# Shaping an antibody against a Cytobacillus SCP2 domain

The target is an SCP2 domain-containing protein from Cytobacillus: MKEVTAAFIHEVKTKGHLAVFLKGVTFTLCIRTKDKILCIRFQNGDVKICTPEPTDTYDVLITGTEERICSILMGNEKLRSAIRAKNILVDSTFRRLLFLESLFLLSKQRVS

The starting antibody Fv, numbered sequentially along each chain, is: VH: QITLKESGPTLVKPTQTLTLTCTFSGFPLNRVAMSISWIRQPPGKALEWLASINKEDEKDYNPSLKSRLTVTKDTSKNQVVLTMTNMDPVDTATYYCARLREFRFDYWGQGTLVTVSS VL: DIQMTQSPSSLSTSVGDRVTITCRASQDIMFLLAWYQQKPGKAPKLLIYDRDRLQSGVASRFSGSGSGTDFTFTISSLQPEDVATYFCQQGVLTSTTFGQGTKLEIK

A model of the two together, with the target as the first chain:
């Protein structure tokens, strides 16, 4: 999971056309599996893995199996499709959900 | 302070339509994984989920009752309304509204007993 | 649709005893299970969510464990005020289902 997350962050930061999506955006995304938590900070164009905080410091929480979370981060599965299929759970505002879905899908083009 | 309260008729005749209103306060309905749900409990029996509605007007219904149920909301009044058609004596139950947040019911109304009899 | 099967349907035991109630889901719900306590004439009260997380204000004698399809609710030392019916609930899906309940009494 950590390696896939780092690859996602690399893709987002190196694709120039995604700059419009990151400009002026500040929030924390946390991803939880049964035994692990990993948080990503979006801070006005910057994206980095951050130290997990005790509860309630996130703006978005995604909960699921490591397999499904990795598939979403790689852009292989739409966020809303995964929610509908009951493969993941998301605590978010609707606007943040749509933002993340677009970002995950647009970052896909690096498969190797 | 988070509260939910059910209101509506306590006695309904068979074949009539039941309309119940949930009035809630102390929280905005502002998250995807947050909804207001209707749950009923016949006397001495298990809880049965009926319907849910979220901020984006996405609705979910119990499949076995879907043809009889409608849930709507009025965000200006912090109200959620359940309509259940063709009431029958087997529908006699306590009806609850509850907040679903992060896939659990953390706050419940006190419930209202609805009796269906001629 | 996910069915939740609880056992036992009723249980009678002594103050201070350890109580164990089980819940089985008809399909994998990961760790997304909640437990509720309901006293006669009252609305249910959330005790445990996400399998093992204690709701604020709930006594530490209550706990949960399990994963996937098999879950366990435990009262480490039964108190007189714990006489109630206990329900499990799955929270993964757009349709919510409850276990049929376990009535707990004191001898």
């Amino acid at each position: 999971m950590k390696e896939v997350t780092a690859a996602f962050i690399h893709e987002v930061k190196t694709k120039g056309h995604l700059a419009v999506f990151l400009k002026g955006v500040t929030f924390t995304l946390c991803i939880r599996t049964k035994d692990k938590i990993l948080c990503i900070r979006f801070q006005n164009g910057d994206v980095k893995i951050c130290t997990p905080e005790p509860t309630d410091t996130y703006d978005v929480l995604i909960t699921g199996t490591e397999e499904r979370i990795c598939s979403i981060l790689m852009g292989n599965e739409k966020l809303r499709s995964a929610i509908r299929a009951k493969n993941i759970l998301v605590d978010s505002t609707f606007r943040r959900l749509l933002f993340l879905e677009s970002l995950f899908l647009l970052s896909k083009q690096r498969v190797s | 302070q988070i509260t939910l309260k059910e209101s509506g008729p306590t006695l309904v005749k068979p074949t009539q339509t039941l309309t119940l209103t949930c009035t809630f306060s102390g929280f905005p309905l502002n998250r995807v994984a947050m909804s207001i749900s209707w749950i009923r409990q016949p006397p001495g029996k298990a809880l049965e989920w009926l319907a849910s509605i979220n901020k984006e007007d996405e609705k979910d219904y119990n499949p076995s009752l879907k043809s009889r149920l409608t849930v709507t909301k009025d965000t200006s009044k912090n109200q959620v309304v359940l309509t259940m058609t063709n009431m029958d004596p087997v529908d006699t139950a306590t009806y609850y509204c509850a907040r679903l947040r992060e896939f659990r019911f953390d706050y419940w109304g006190q419930g209202t007993l609805v009796t269906v009899s001629s | 649709d996910i069915q939740m099967t609880q056992s036992p349907s009723s249980l009678s035991t002594s103050v201070g005893d350890r109580v164990t109630i089980t819940c089985r889901a008809s399909q994998d719900i990961m760790f997304l299970l909640a437990w509720y306590q309901q006293k006669p004439g009252k609305a249910p009260k959330l005790l445990i969510y996400d399998r093992d997380r204690l709701q604020s204000g709930v006594a530490s004698r209550f706990s949960g464990s399990g994963s996937g399809t098999d879950f366990t609710f435990t009262i480490s030392s039964l108190q007189p005020e714990d006489v109630a019916t206990y329900f499990c609930q799955q929270g993964v899906l757009t349709s919510t289902t409850f276990g049929q309940g376990t009535k707990l009494e004191i001898k």

All structures and outcomes here are computed predictions, with no experimental confirmation.

## The third and first loops of both chains

The first round pairs heavy-chain R101H with light-chain L93G. The starting design, our initial reference, has no reliable placement on the target, so its contacts are unknown. If this variant were built, would it be expected to bind better?

Most likely yes, by a wide margin, and it becomes the reference. Heavy-chain H101 makes no lasting contact and light-chain G93 only grazes target K86, so the contacts do not explain the gain, and neither mutation can take sole credit.

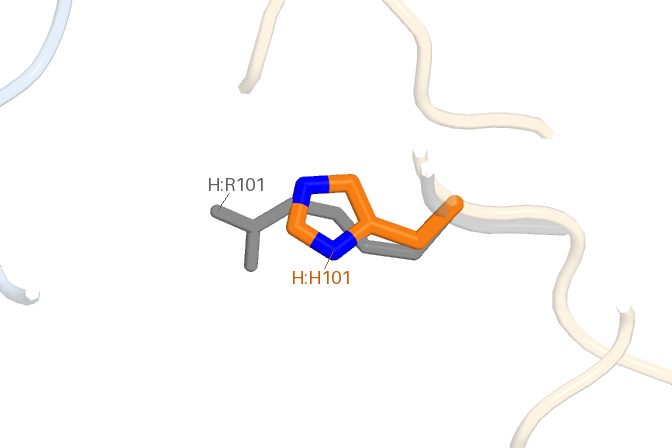
Heavy-chain R101H is overlaid on the new pose, old side chain gray and new orange, with target residues, blue in other close-ups, too distant to draw. In every panel, a dashed line is a polar contact in that particular model; the description keeps to bonds found in a majority of the models.

Next come heavy-chain V32N and light-chain F31K. The valine rests against target Y58, D59 and D91, and the phenylalanine against target T33, K34 and T63. How does this variant bind compared with the reference?

It is predicted to bind far more weakly, and cannot be placed with confidence. Both mutations put polar groups where nonpolar ones were packed, and the lysine may also repel target K34, though either change could be responsible.

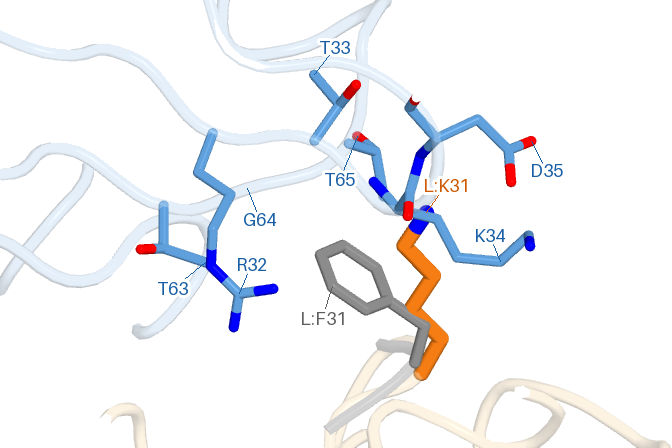
Light-chain F31K is laid onto the earlier pose beside target T33, K34 and T63.

Consider heavy-chain E102G. The glutamate lies against target R32 and L61, forms a salt bridge with that arginine and hydrogen-bonds to target Y58. Does glycine raise, lower or preserve binding?

It lowers predicted binding. The antibody sits differently, with its G102 just brushing target L89. Without a side chain, this position probably cannot anchor the loop.

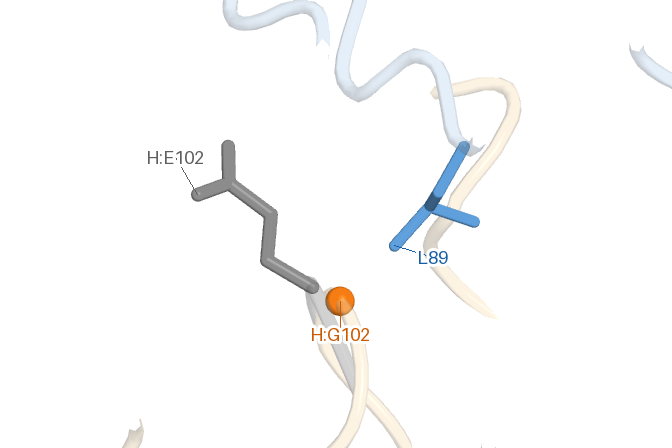
Heavy-chain E102G is shown near target L89, with the old binder laid onto the new pose.

## The light-chain loops and their heavy-chain neighbours

Light-chain D52T replaces an aspartate salt-bridged to target K34, while light-chain G91Y replaces a glycine that skims target L89. What happens to predicted affinity?

It falls steeply, and no dependable pose emerges. Losing the charge pair could be the cause, as could forcing a large ring into a glycine's space.

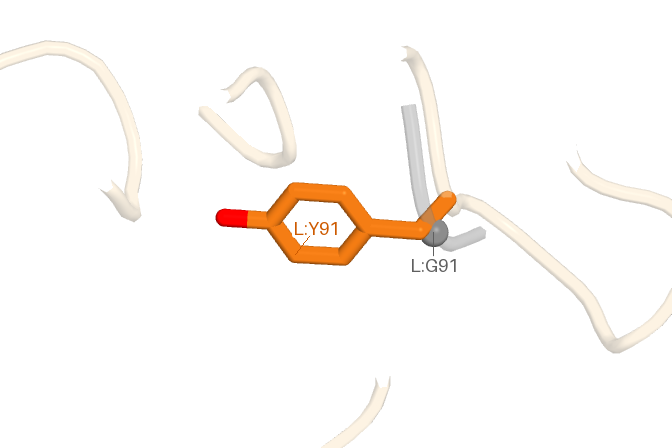
Light-chain G91Y is laid onto the earlier pose, with no target residue near enough to draw.

Heavy-chain E102V exchanges the glutamate that engages target R32, Y58 and L61, and light-chain M30L exchanges a methionine lying on target G64 and T65. Would this pair be expected to beat the reference?

Probably not; it is predicted to fall short. The new valine meets target L89 and D91, and the leucine keeps only target T65. The antibody slides, so heavy-chain V32 leaves its patch and heavy-chain R31 hydrogen-bonds to the backbone of target D59 and D91. Given the glycine result, the missing glutamate is the likelier cause.

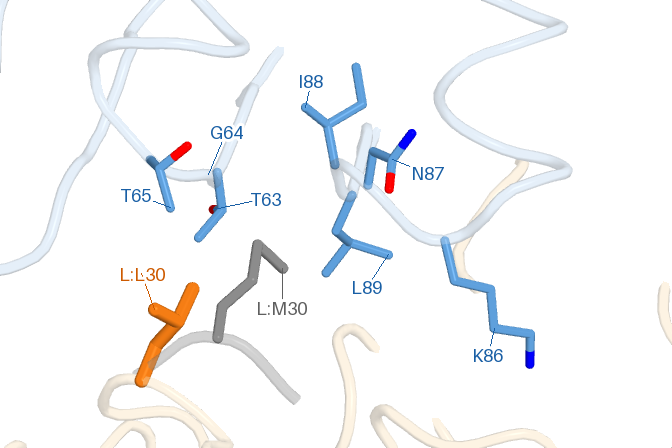
Light-chain M30L is shown with target T63, G64, T65 and L89.

Heavy-chain V32Y puts tyrosine where valine nestles against target Y58, D59 and D91. How does its binding compare with that of the reference?

Modelled binding is far weaker, with no trustworthy pose to inspect. This single mutation suggests that the patch suits a compact nonpolar group much better than a long ring with a polar tip.

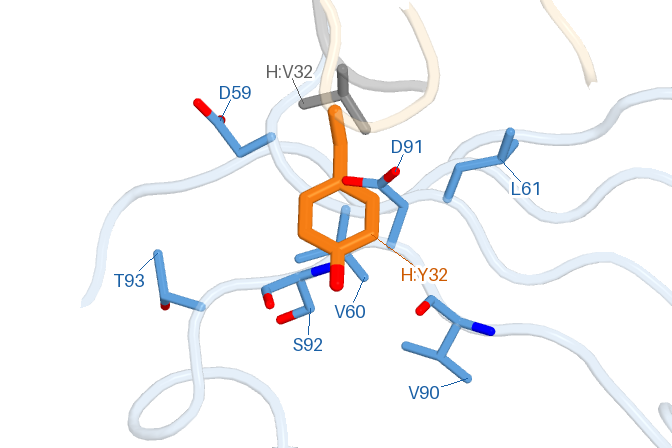
Heavy-chain V32Y is laid onto the earlier pose near target D59, V60, L61 and D91.

Take light-chain F31V together with light-chain D52T. The phenylalanine covers target T33, K34 and T63, and the aspartate pairs with that same lysine. Is binding raised, lowered or preserved?

Predicted binding is sharply lowered, and the antibody's position becomes uncertain. A smaller nonpolar surface and a lost charge may together loosen the hold around target K34.

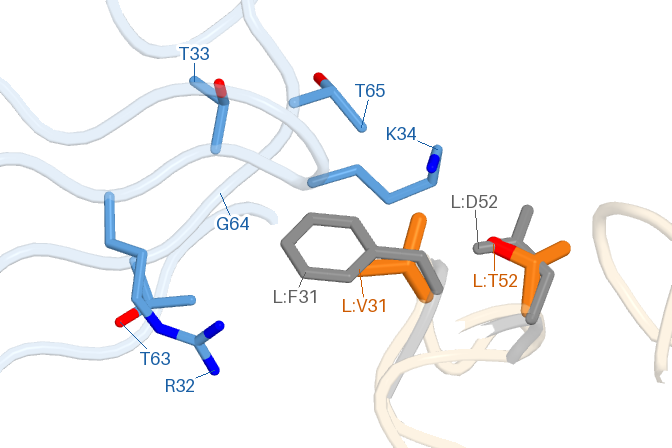
Light-chain F31V and D52T are laid onto the earlier pose near target T33, K34 and T63.

Light-chain D52Q changes only the aspartate that bridges to target K34. How does predicted affinity respond?

It drops a long way. The glutamine finds no stable partner and the pose shifts, with heavy-chain R31 taking over from heavy-chain V32 at target D59 and D91. Glutamine is both neutral and longer than aspartate, so geometry may matter as much as charge.

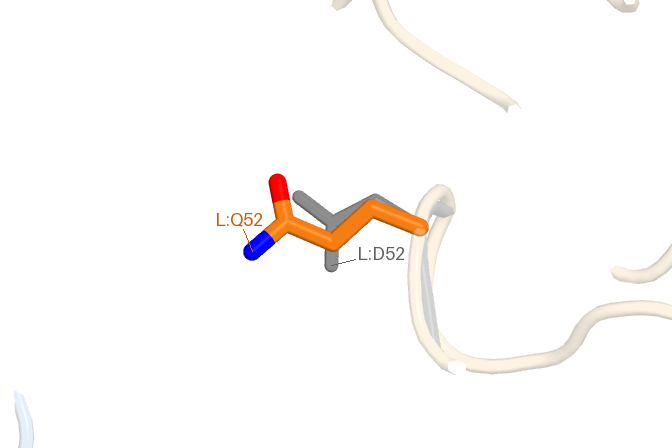
Light-chain D52Q is overlaid on the new pose, with no target residue within drawing range.

## The third heavy-chain loop and the target's strands

This round combines heavy-chain E102H with light-chain R53F. The glutamate holds target R32, Y58 and L61. The arginine forms a salt bridge with target D35 and hydrogen-bonds to the backbone of target K34, close to that lysine's positive charge. Would the variant outdo the reference?

Probably not; its computed binding is weaker. The histidine lies on target L61 and D91, the phenylalanine meets target R32, and heavy-chain V32 again gives way to heavy-chain R31 as the pose shifts. The new packing apparently cannot repay the lost salt bridges.

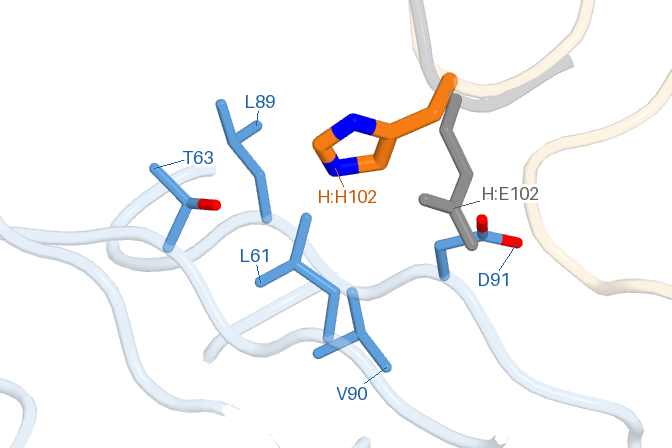
Heavy-chain E102H is overlaid on the new pose near target L61, T63, L89 and D91.

Heavy-chain F103Y adds a hydroxyl to a ring that sits on target T63 and L89. How does this variant bind relative to the reference?

It is predicted to bind more tightly and becomes the reference. Tyrosine keeps the packing and adds a hydrogen bond to target D91. The backbone of heavy-chain A33 loses its own bond to that aspartate, but the trade appears favorable.

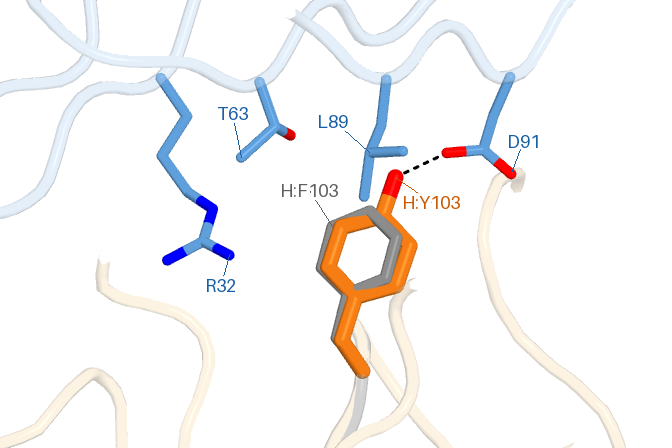
Heavy-chain F103Y is shown with target R32, T63, L89 and D91.

Now consider heavy-chain E102P, where the glutamate still pairs with target R32, bonds to target Y58 and touches target L61. Does proline raise, lower or preserve binding?

It lowers modelled binding. Proline settles against target D91, and the antibody slides, again engaging heavy-chain R31 at the expense of heavy-chain V32. Like the other replacements here, proline lacks the carboxylate that probably secures the loop.

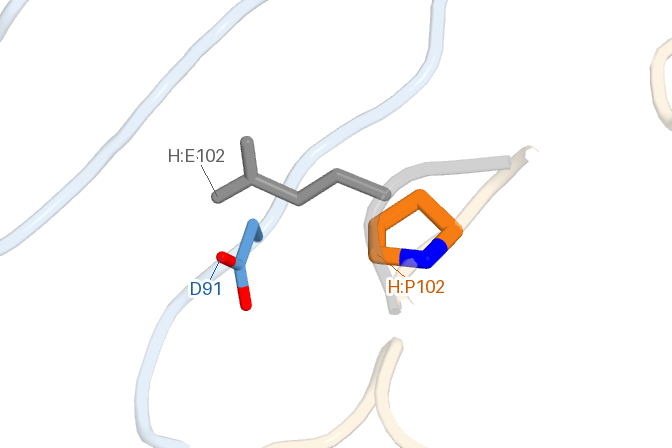
Heavy-chain E102P is overlaid on the new pose beside target D91.

Heavy-chain R104E reverses a positive charge lying near target R32, and light-chain Q27S shortens a glutamine that scarcely reaches target K86. What becomes of predicted affinity?

It falls heavily. The antibody adopts another pose, and neither new residue keeps a target contact. The contacts leave this unexplained, but one possibility is that a second acid near heavy-chain E102 disturbs the loop.

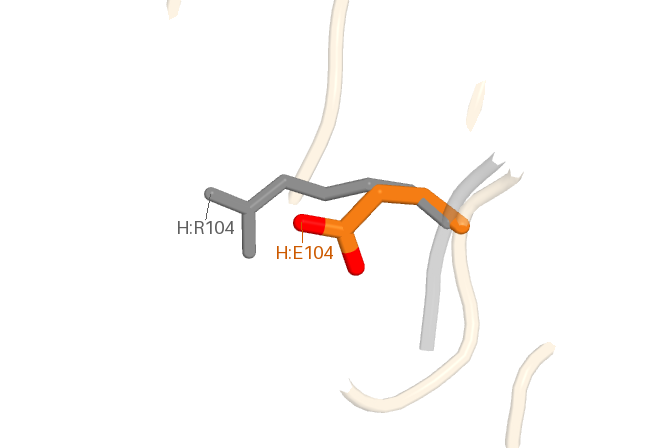
Heavy-chain R104E is overlaid on the new pose, with no target residue close enough to show.

## The second light-chain loop and target K34

Light-chain R51T and R53K come together. The first arginine presses against target K34, positive beside positive, while the second bonds to that lysine's backbone and pairs with target D35. If built, would this variant bind better than the reference?

Most likely yes, according to the prediction, and both mutations are carried forward. The threonine only brushes target K34. The new lysine keeps the backbone bond and the salt bridge, although its charge lies near target K34. Reduced repulsion at light-chain position 51 is a plausible reason, but neither mutation is tested alone.

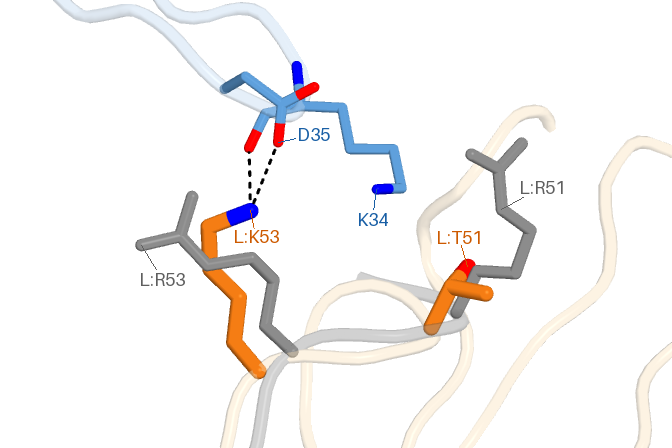
Light-chain R51T and R53K are shown with target K34 and D35.

Heavy-chain H101V replaces a histidine in glancing contact with target Y58, and light-chain D52N neutralizes the aspartate paired with target K34. How does binding compare with the reference?

It is predicted to be about the same, so the reference stays. The valine has no persistent contact, while the asparagine hydrogen-bonds to target K34. Elsewhere, heavy-chain N30 gains contacts with target T55, T57 and Y58, and light-chain M30 leaves target G64 and T65. A polar group of aspartate's length may therefore suffice, though the other changes could mask a cost.

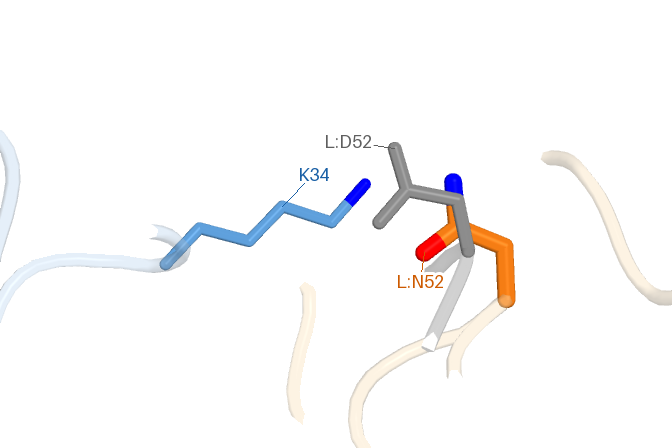
Light-chain D52N is shown beside target K34.

## The heavy-chain loops around target Y58 and D91

Consider heavy-chain P28V with heavy-chain E102G. The proline has no regular target partner, whereas the glutamate engages target R32, Y58 and L61. Is binding raised, lowered or preserved?

Predicted binding is lowered. The valine stays out of contact, the glycine hardly reaches target R32, and heavy-chain Y103 loses its hydrogen bond to target D91 as the heavy-chain A33 backbone regains one. Since heavy-chain E102G also loses on its own, it is the probable cause.

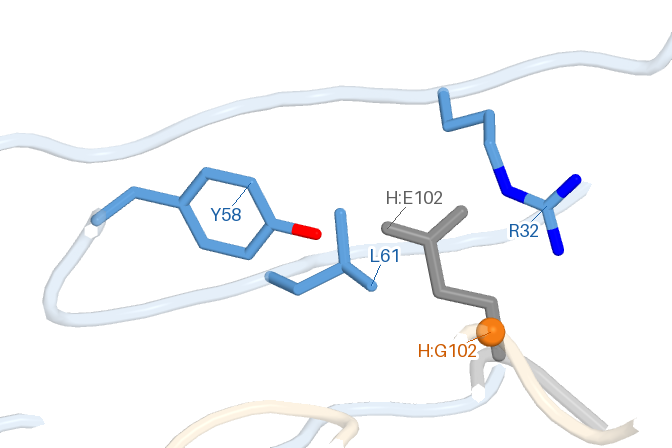
Heavy-chain E102G is shown with target R32, Y58 and L61.

Heavy-chain A33P replaces an alanine tucked against target D91. Which way, if any, does predicted affinity move?

It falls greatly. Proline contacts target Y58 and D59 instead. Heavy-chain R31, V32 and Y103 lose their contacts with target D56, D59 and T63, respectively, and new hydrogen bonds to target R32 and K86 do not compensate. Proline's rigid ring probably distorts the loop's fit.

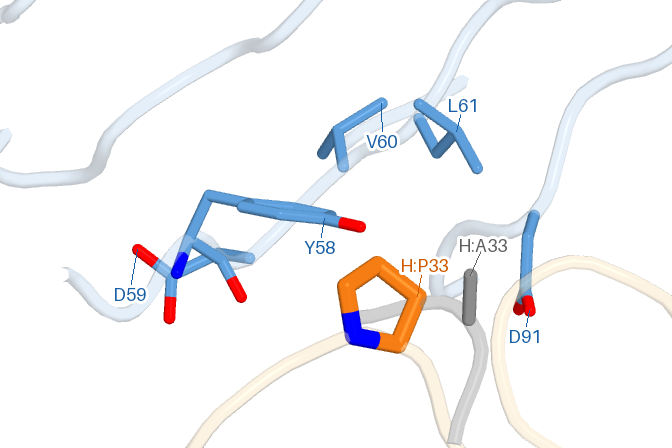
Heavy-chain A33P is overlaid on the new pose near target Y58, D59 and D91.

Heavy-chain V32F enlarges the valine now surrounded by target Y58, D59, V60 and D91. Would this variant be expected to surpass the reference?

Probably not; it is predicted to bind more weakly. The ring lies against target D59, D91, S92 and T93, and its backbone bonds to that of target Y58. Neighbouring residues gain contacts too, while light-chain M30 loses target T65. The contacts alone do not explain the decline, but as with tyrosine, extra bulk may compromise the fit.

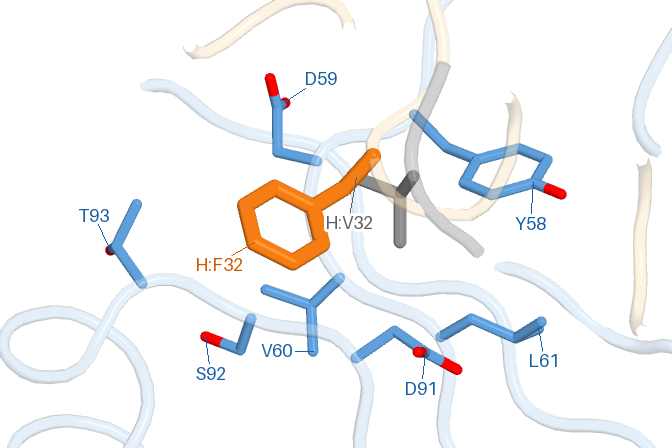
Heavy-chain V32F is shown with target Y58, D59, D91, S92 and T93.

## The whole interface

The best design carries heavy-chain R101H and F103Y with light-chain R51T, R53K and L93G. It has a confidently modelled interface and is predicted to bind far better than the start.

Its sequence is: VH: QITLKESGPTLVKPTQTLTLTCTFSGFPLNRVAMSISWIRQPPGKALEWLASINKEDEKDYNPSLKSRLTVTKDTSKNQVVLTMTNMDPVDTATYYCARLHEYRFDYWGQGTLVTVSS VL: DIQMTQSPSSLSTSVGDRVTITCRASQDIMFLLAWYQQKPGKAPKLLIYDTDKLQSGVASRFSGSGSGTDFTFTISSLQPEDVATYFCQQGVGTSTTFGQGTKLEIK

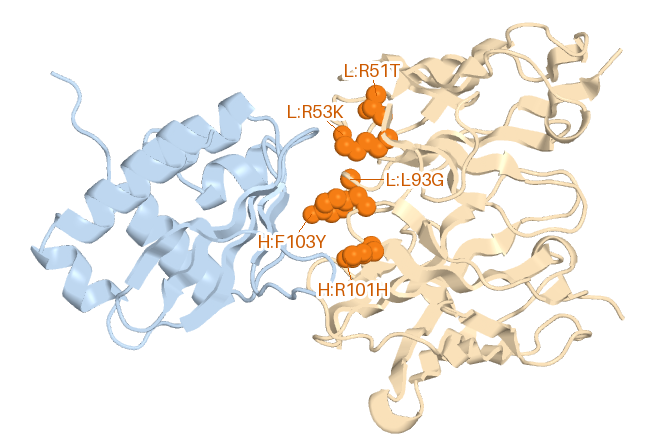
The final complex shows the target in pale blue and the antibody in pale orange, with side chains that differ from the start as orange spheres.

On the target's strands, the predictions favor a glutamate at heavy-chain 102, pairing with target R32 and reaching nearby Y58. They also favor a tyrosine at heavy-chain 103, covering target T63 and L89 while bonding to target D91. Light-chain D50 also pairs with target R32, and light-chain L32 and V92 rest on target L89, though these three are never varied.

Around target Y58, D59 and D91, the preference is for small nonpolar residues, valine at heavy-chain 32 and alanine at 33. Around target K34 and D35, it is for a short acidic or amide side chain at light-chain 52 and a positive one at 53, probably with a small neutral residue at 51. Phenylalanine at light-chain 31 and arginine at heavy-chain 104 seem worth keeping, although that evidence comes only from paired mutations.

The predictions argue against replacing heavy-chain E102, placing an aromatic ring at heavy-chain 32 or proline at 33, and lengthening light-chain 52 to glutamine.